# Substitutions in a minibinder against the minor capsid protein

The target was the minor capsid protein.

Target sequence: MINVIPIPLHMLIHTVEYHEYIGEDDTWGGSSSSYAPPVVLKRVRVQPNERLYNTSTGDSVTFEATLFHDSVNSSPANQVFKEKSKIVWNGKEMFIKEVEPLYTTNPNRPHHTEIYLQ

Starting binder sequence: GRSYRLRIRFEDGKVVVVELPAEEDDSREIVNLGVVVPADQANPDVPITAAELIADDGEVVTESQARTSLPPDYHFVKIRARR

Here is the predicted structure of the unmutated complex.
Amino acid sequence: MINVIPIPLHMLIHTVEYHEYIGEDDTWGGSSSSYAPPVVLKRVRVQPNERLYNTSTGDSVTFEATLFHDSVNSSPANQVFKEKSKIVWNGKEMFIKEVEPLYTTNPNRPHHTEIYLQ
Amino acid sequence: GRSYRLRIRFEDGKVVVVELPAEEDDSREIVNLGVVVPADQANPDVPITAAELIADDGEVVTESQARTSLPPDYHFVKIRARR
Repeated sequence: MINVIPIPLHMLIHTVEYHEYIGEDDTWGGSSSSYAPPVVLKRVRVQPNERLYNTSTGDSVTFEATLFHDSVNSSPANQVFKEKSKIVWNGKEMFIKEVEPLYTTNPNRPHHTEIYLQ
Repeated sequence: GRSYRLRIRFEDGKVVVVELPAEEDDSREIVNLGVVVPADQANPDVPITAAELIADDGEVVTESQARTSLPPDYHFVKIRARR
């Protein structure tokens, strides 16, 4: 038997920027997006992958990476992620397609969050 | 609040039991459960065959198919309840 542990610090080796999506400037048909100033995320993990997931329309989509944010060990600890927001890692811009918080027994604080990037 | 254990069964016959924190708000089914199992407890390359959420009185509260996120060094276990 083991206790619940956070994601270990040695896995959380990356620092990225999070730019929260604010909205669209759709004067020109919705082609321009607006973002908040960056929040620096420390002690997170960007795991490159080709995970296939189904959209609400049944289409399968491959994404570039999964971002792991741990509620105890990552900074900011209480970071909330919004779909369409931008992640910048090593100068590469990726966009949040899905946010999956994973819980134990506290419904108000996830154990960690998995953020799917494309 | 009520205490729970998560019993995880792996294809190689290993069983890992995770003790969850006591629930402060004893109101709701646990949905989108996620824990980390260290590699010294279970091989990260071995799939999960079953996961059971067990109350402190021994009642099995939820059986669901477990699914993993697979970063290379740790077994990330996530479970969704099915209705």

All structures, and every gain, loss or unchanged outcome described here, were computed rather than measured.

## Trial 1: tyrosine 4 to phenylalanine, proline 72 to aspartate, arginine 80 to glycine

This variant scored about level with the starting design, which was retained. In a binder loop, Asp72 formed a salt bridge with target Arg45 where proline had made no stable contact. On strand 6, Gly80 gave up arginine's salt bridge to target Glu100, so the two changes may have offset each other. On strand 1, Phe4 only grazed target Thr105, as tyrosine had.

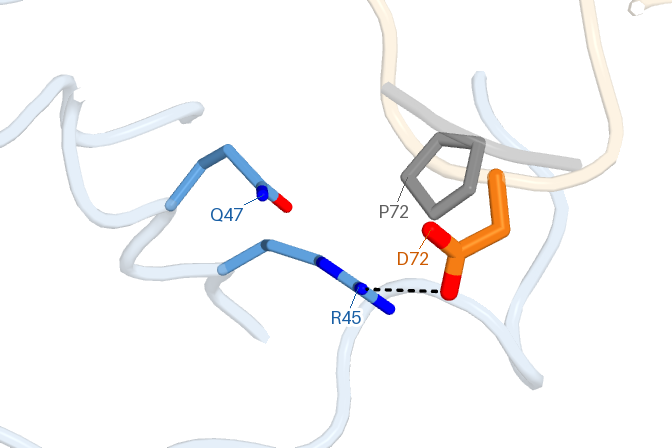
Proline 72 to aspartate, with the old side chain gray, the new one orange, and target Arg45 and Gln47 blue. Throughout, dashed lines are the polar contacts of just the one model drawn; a bond that most other predictions lack is treated as absent in the text.

## Trial 2: isoleucine 30 to alanine, serine 69 to arginine, tyrosine 74 to aspartate, phenylalanine 76 to tyrosine

The combination scored far below the starting design and gave no reliable complex. On binder strand 6, Tyr74 had rested against target Pro8, His10 and Met11, and Phe76 against target Ile7, Met11, Phe68 and His112. A charge and an added hydroxyl may have suited this largely nonpolar surface poorly, although binder Ser69, a hydrogen-bond partner of target Glu114, was also replaced.

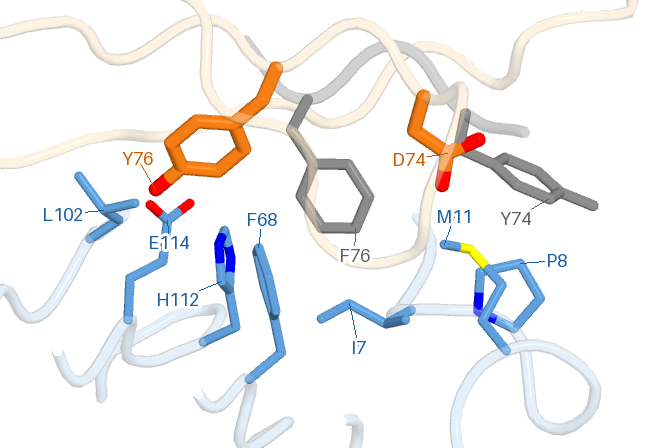
Phenylalanine 76 to tyrosine and tyrosine 74 to aspartate, overlaid on the earlier pose near target Ile7, Pro8, Met11 and Phe68.

## Trial 3: valine 31 to alanine, glycine 34 to asparagine, proline 71 to aspartate

A much weaker binder was predicted, and its placement was uncertain. Binder Gly34, on strand 3, had made a backbone hydrogen bond with target Tyr103, while the two loop residues made only glancing contacts. Adding a side chain at position 34 may have crowded that backbone pairing.

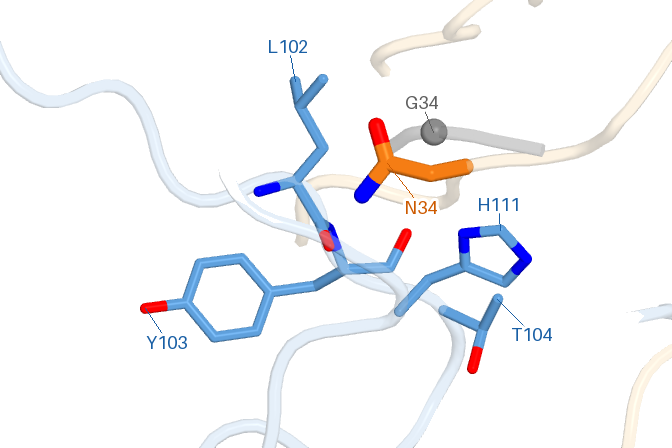
Glycine 34 to asparagine, overlaid on the earlier pose beside target Leu102, Tyr103 and Thr104.

## Trial 4: glycine 34 to serine, tyrosine 74 to arginine, lysine 78 to isoleucine

These substitutions scored far below the starting design, with no dependable binding arrangement. On binder strand 6, Lys78 had formed salt bridges with target Glu100 and Glu114 and a hydrogen bond with target Tyr116. Isoleucine's hydrocarbon side chain could supply neither, but its effect was inseparable from the loss of binder Gly34 and Tyr74.

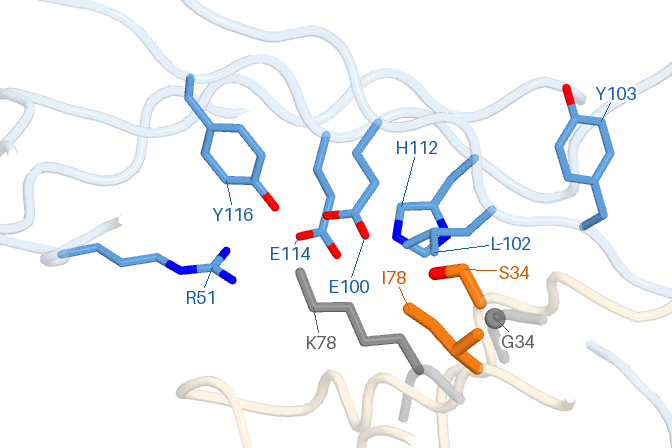
Lysine 78 to isoleucine and glycine 34 to serine, overlaid on the earlier pose near target Glu100, Tyr103 and Glu114.

## Trial 5: arginine 67 to tyrosine

This single substitution scored above the starting design and became the best design so far. Neither side chain at this strand 5 position held a stable target contact. Binder Leu20 shifted from target Thr105 to Thr104, which binder Leu33 no longer lay against, but the contacts did not explain the gain.

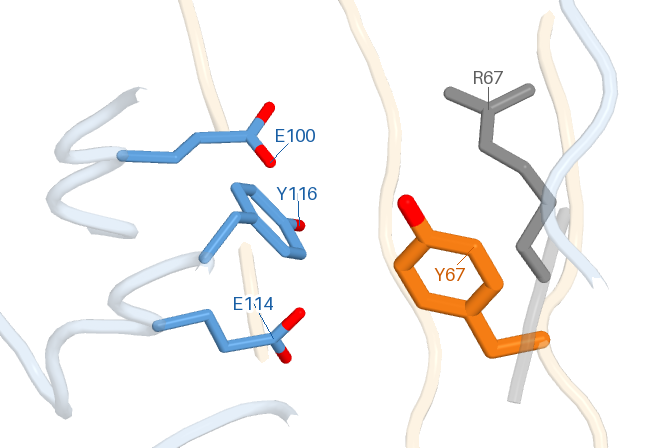
Arginine 67 to tyrosine, with the old binder overlaid on the new pose and target Glu100, Glu114 and Tyr116 drawn.

## Trial 6: glutamate 19 to isoleucine, asparagine 32 to threonine, leucine 33 to histidine

Against the best design so far, this variant was expected to be a much weaker binder. It could not be placed reliably. Binder Glu19 on strand 2 and Asn32 on strand 3 had paired with the backbones of target Ile2 and Tyr103, respectively. Such bonds require no particular side chain, so altered strand packing, perhaps involving the more polar His33, was a possible cause.

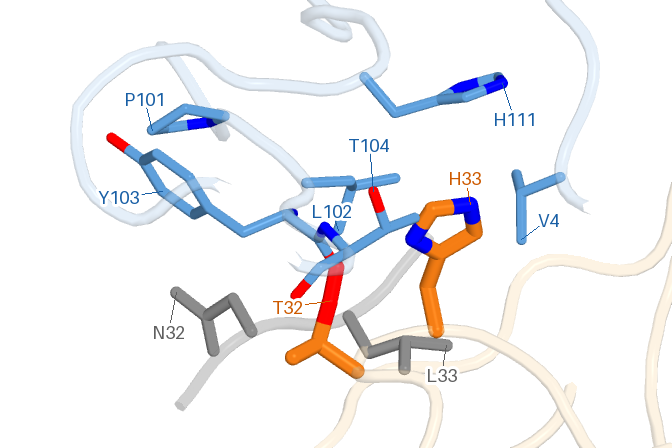
Leucine 33 to histidine and asparagine 32 to threonine near target Pro101, Leu102 and Tyr103.

## Trial 7: valine 17 to methionine, arginine 28 to methionine, leucine 33 to aspartate

The result fell far below the best design so far, leaving the complex unresolved. Binder Val17 on strand 2 had contacted target Met1 and Ile2, and loop residue Arg28 had lain against target Pro107. Leu33 had only brushed the target, so any harm from aspartate there might have come through the binder's own fold.

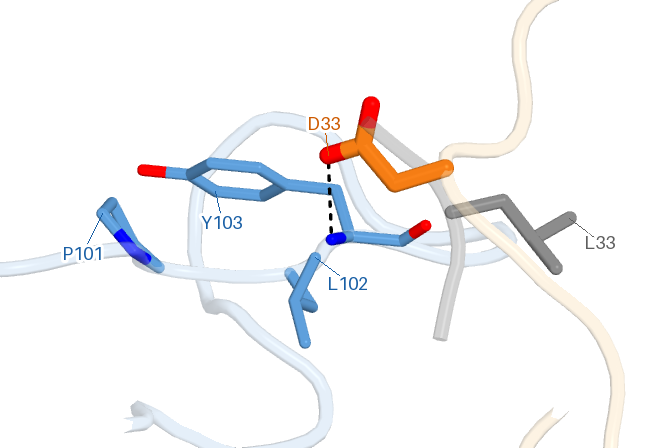
Leucine 33 to aspartate beside target Pro101, Leu102 and Tyr103.

## Trial 8: valine 31 to arginine, leucine 33 to isoleucine, aspartate 40 to arginine, serine 69 to arginine

This design was expected to be a stronger binder, and all four substitutions were carried forward with Tyr67. The new arginines, in loops and on strand 5, made no lasting target contacts. Ile33 skimmed target Leu102 and Tyr103 as leucine had, while binder Val36 gained packing against target Ile5. Added positive charge or isoleucine's preference for strands may have helped, but neither was tested alone.

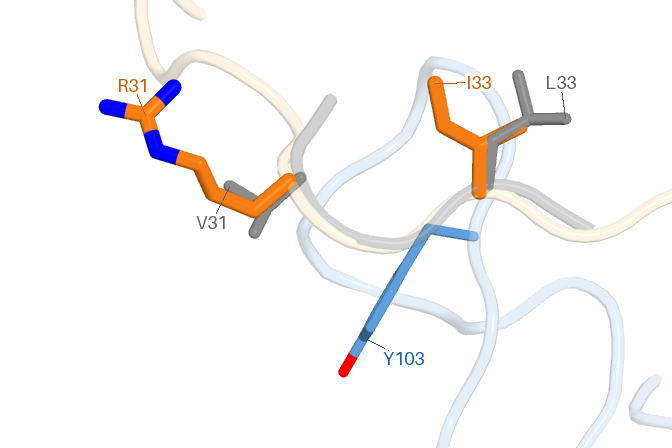
Leucine 33 to isoleucine and valine 31 to arginine near target Tyr103.

## Trial 9: arginine 28 to tyrosine

Tyrosine scored far below arginine at this binder loop position. Arg28 had packed against target Pro107 and hydrogen-bonded to target Asn108, whereas Tyr28 bonded to the backbone of target Thr104 and leaned on Thr105. Binder Ile30 lost its packing against both threonines, suggesting that the ring had disturbed the loop's fit despite making contacts of its own.

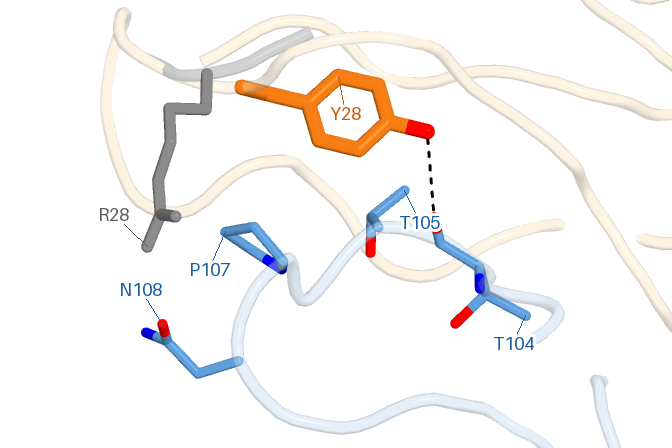
Arginine 28 to tyrosine among target Thr104, Thr105, Pro107 and Asn108.

## Trial 10: aspartate 26 to tyrosine, valine 36 to serine, lysine 78 to tyrosine

Predicted binding was much weaker, and no trustworthy complex emerged. Binder Tyr78 lacked the charge that had paired lysine with target Glu100 and Glu114. On strand 3, serine offered less nonpolar surface than Val36 had presented to target Ile5. Either could have mattered, as could replacing loop residue Asp26 beside target Pro107.

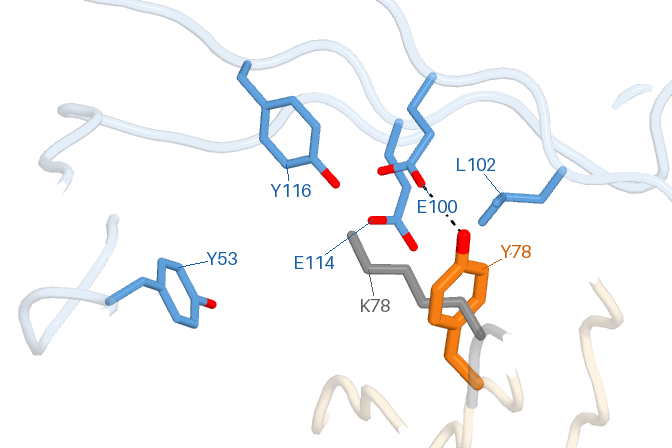
Lysine 78 to tyrosine near target Glu100, Glu114 and Tyr116.

## Trial 11: arginine 2 to tyrosine, tyrosine 67 to asparagine, proline 72 to valine

Together these scored far below the best design so far. In that design, binder Tyr67 had packed against target Asn54 and paired with its backbone; Asn67 did neither. In the binder's loops, Tyr2 lost a marginal contact with target Thr105, and Val72 engaged target Met11 more fully. The strand 5 loss may have outweighed that extra packing.

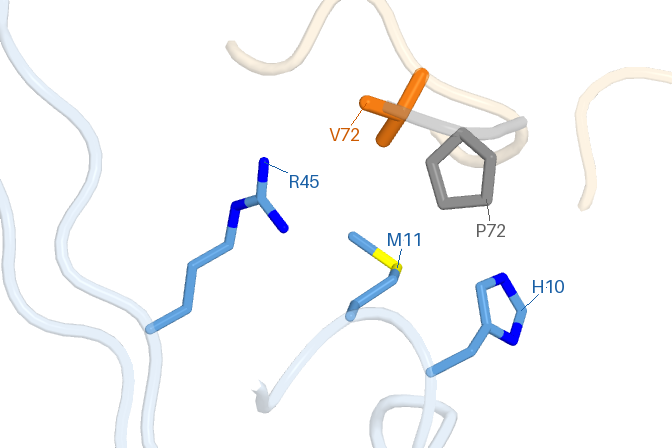
Proline 72 to valine beside target His10, Met11 and Arg45.

## Trial 12: leucine 20 to histidine, aspartate 26 to phenylalanine, glutamine 65 to histidine

The variant was expected to bind far more weakly and had no well-defined placement. Binder loop residues Leu20 and Asp26 had touched target Thr104 and Pro107, respectively, and Gln65 on strand 5 had paired with the backbone of target Ser56. Rigid rings may have fitted poorly at any of these sites.

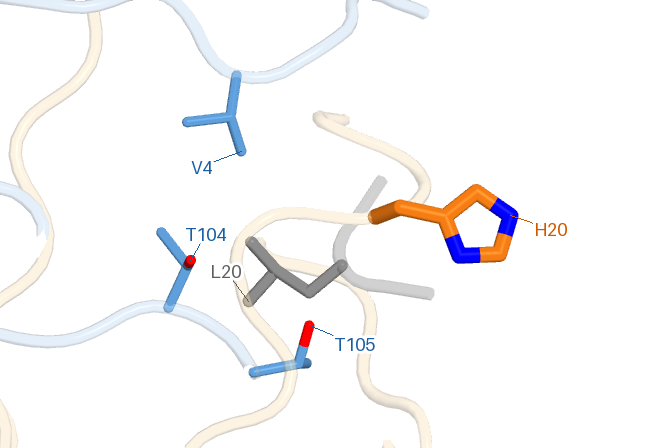
Leucine 20 to histidine, overlaid on the earlier pose near target Val4, Thr104 and Thr105.

## Trial 13: glutamate 23 to aspartate, asparagine 32 to proline, glycine 34 to asparagine, alanine 66 to proline

This set scored far below the best design so far, without a credible bound structure. Binder Asn32 and Gly34 had both hydrogen-bonded to the backbone of target Tyr103, and Ala66 had sat against target Tyr53 and Thr55. Proline lacks an amide hydrogen and restricts the backbone, so it plausibly distorted strands 3 and 5, although the other substitutions may have contributed.

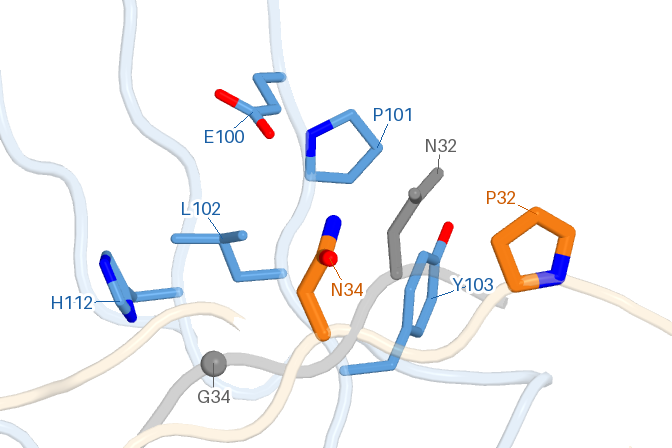
Glycine 34 to asparagine and asparagine 32 to proline along target Pro101, Leu102 and Tyr103.

## Trial 14: valine 17 to threonine, glutamine 65 to lysine, leucine 70 to isoleucine

A far weaker binder was expected from these substitutions. Binder Thr17 lost valine's packing against target Met1 and its backbone bond to Ile2. On strand 5, Lys65 lost the pairing with target Ser56, and Ile70 lost leucine's contacts with target Met11, Gln47 and Phe68. Similar size at positions 17 and 70 may not have compensated for changed polarity or branching.

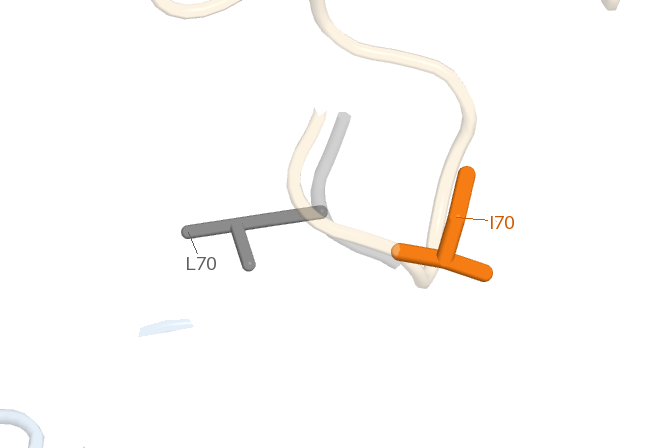
Leucine 70 to isoleucine, with the old binder overlaid on the new pose and no target residue close enough to draw.

## Trial 15: arginine 28 to lysine, valine 36 to asparagine, proline 72 to isoleucine

The design scored far below the best design so far, and its position on the target was unclear. Binder Asn36 put a polar amide where valine had met target Ile5. Lys28 kept the positive charge but lacked arginine's flat guanidinium group, which may have suited target Pro107 and Asn108. Their separate effects remained unknown.

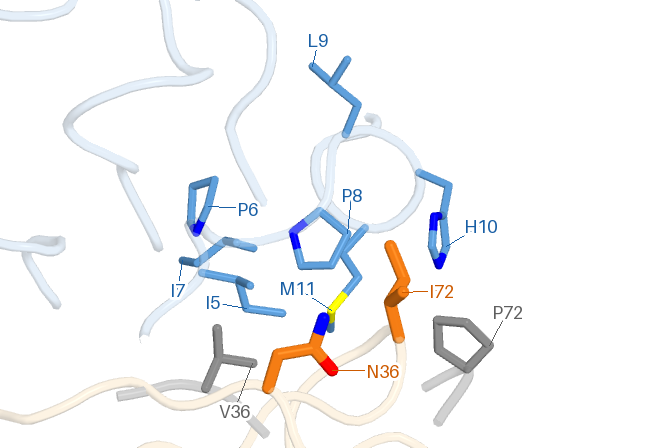
Valine 36 to asparagine and proline 72 to isoleucine, overlaid on the earlier pose near target Ile5, Ile7 and Met11.

## Trial 16: glutamate 23 to alanine

On its own, this substitution made the predicted binding much weaker. Binder loop residue Glu23 had reached both target Thr105 and Asn106, while alanine retained only Thr105. Length or charge may have mattered, but the small contact change did not account for so large a drop.

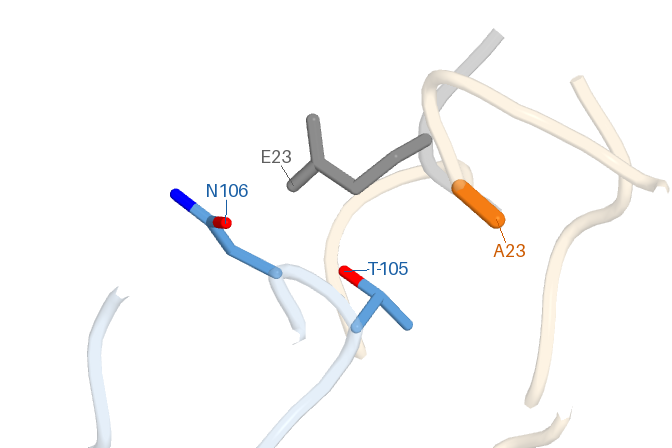
Glutamate 23 to alanine beside target Thr105 and Asn106.

## Trial 17: leucine 6 to valine, glutamate 29 to valine, phenylalanine 76 to valine

The variant scored above the best design so far, and all three valines were kept. Binder positions 6, on strand 1, and 29, in a loop, made no stable target contact before or after. Val76 lay against target His112, replacing phenylalanine's contacts with target Ile7 and Phe68, and binder Arg69 gained a backbone hydrogen bond to target Gln47. The smaller residue at 76 may have let the strands settle differently, though changes within the binder could equally have helped.

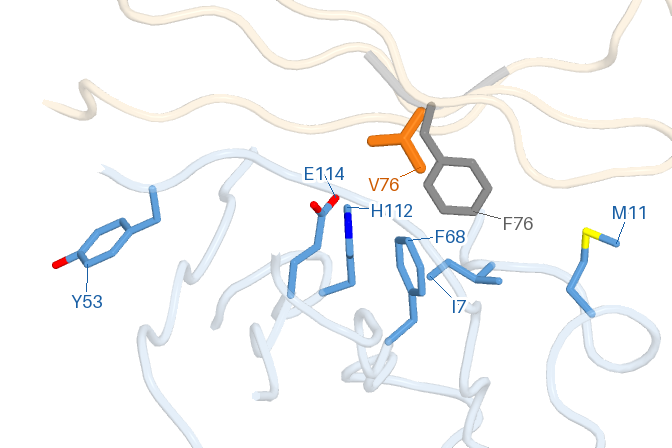
Phenylalanine 76 to valine among target Ile7, Met11, Phe68 and His112.

## Trial 18: valine 17 to isoleucine, alanine 22 to lysine, asparagine 32 to methionine, lysine 78 to glutamate

This combination was expected to be a much weaker binder and yielded no convincing complex. Binder Glu78 reversed the charge that had faced target Glu100 and Glu114, making repulsion a likely contributor. Binder Val17 and Asn32, both paired with the target backbone, changed too, so the cause was not isolated.

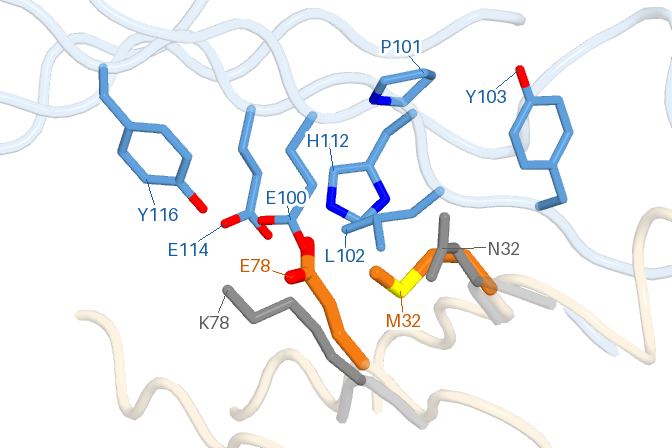
Lysine 78 to glutamate and asparagine 32 to methionine, overlaid on the earlier pose near target Glu100, Tyr103 and Glu114.

## Trial 19: aspartate 26 to alanine, arginine 28 to isoleucine, tyrosine 74 to aspartate

These substitutions scored far below the best design so far, and the binder shifted on the target. Binder Asp74 retained none of tyrosine's packing against target Ile5, Pro8, His10 and Met11. Ile28 lost the contact with target Pro107, and binder Ile30 also came away. Losing packing in both regions probably contributed.

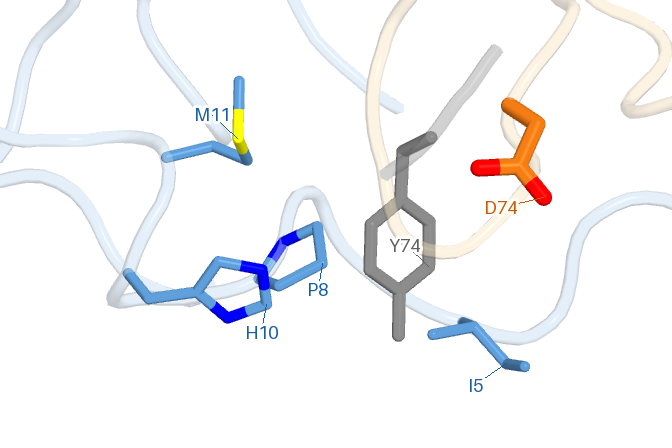
Tyrosine 74 to aspartate near target Ile5, Pro8, His10 and Met11.

## The final design and what the target favored

The best design overall came from trial 17 and scored far above the start, with a confidently predicted interface. It carried Tyr67 from trial 5; Arg31, Ile33, Arg40 and Arg69 from trial 8; and Val6, Val29 and Val76 from trial 17.

Final binder sequence: GRSYRVRIRFEDGKVVVVELPAEEDDSRVIRNIGVVVPARQANPDVPITAAELIADDGEVVTESQAYTRLPPDYHVVKIRARR

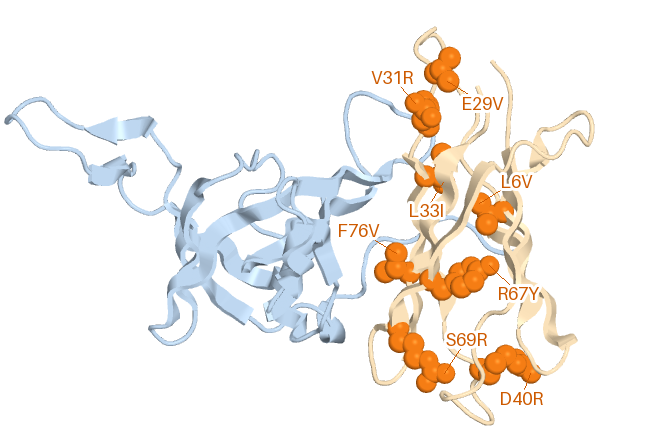
The final complex, with the target pale blue, the binder pale orange and side chains that differ from the start as orange spheres.

The predictions favored backbone pairing with two target segments: binder Val17 and Glu19 with target Ile2, and binder Asn32 and Gly34 with target Tyr103. Nonpolar side chains flanked these bonds, with binder Val16, Val18 and Val36 along the target's N-terminal stretch, and binder Leu20 and Ile30 against the target loop around Thr105. Single substitutions supported keeping the long, charged binder residues Glu23 and Arg28 beside that loop.

Elsewhere, the favored design placed Leu70 against target Met11 and Phe68, aromatic Tyr74 against target Ile5, Pro8, His10 and Met11, and positively charged Lys78 against target Glu100 and Glu114. A small nonpolar residue sufficed at binder position 76.

The predictions disfavored variants that removed or reversed the charge at binder position 78, put a charge at 74, added a side chain at 34, made 17, 20, 33 or 36 polar, or introduced proline into contacting strands. Each of these was tried only alongside other substitutions, so its individual cost remained an inference.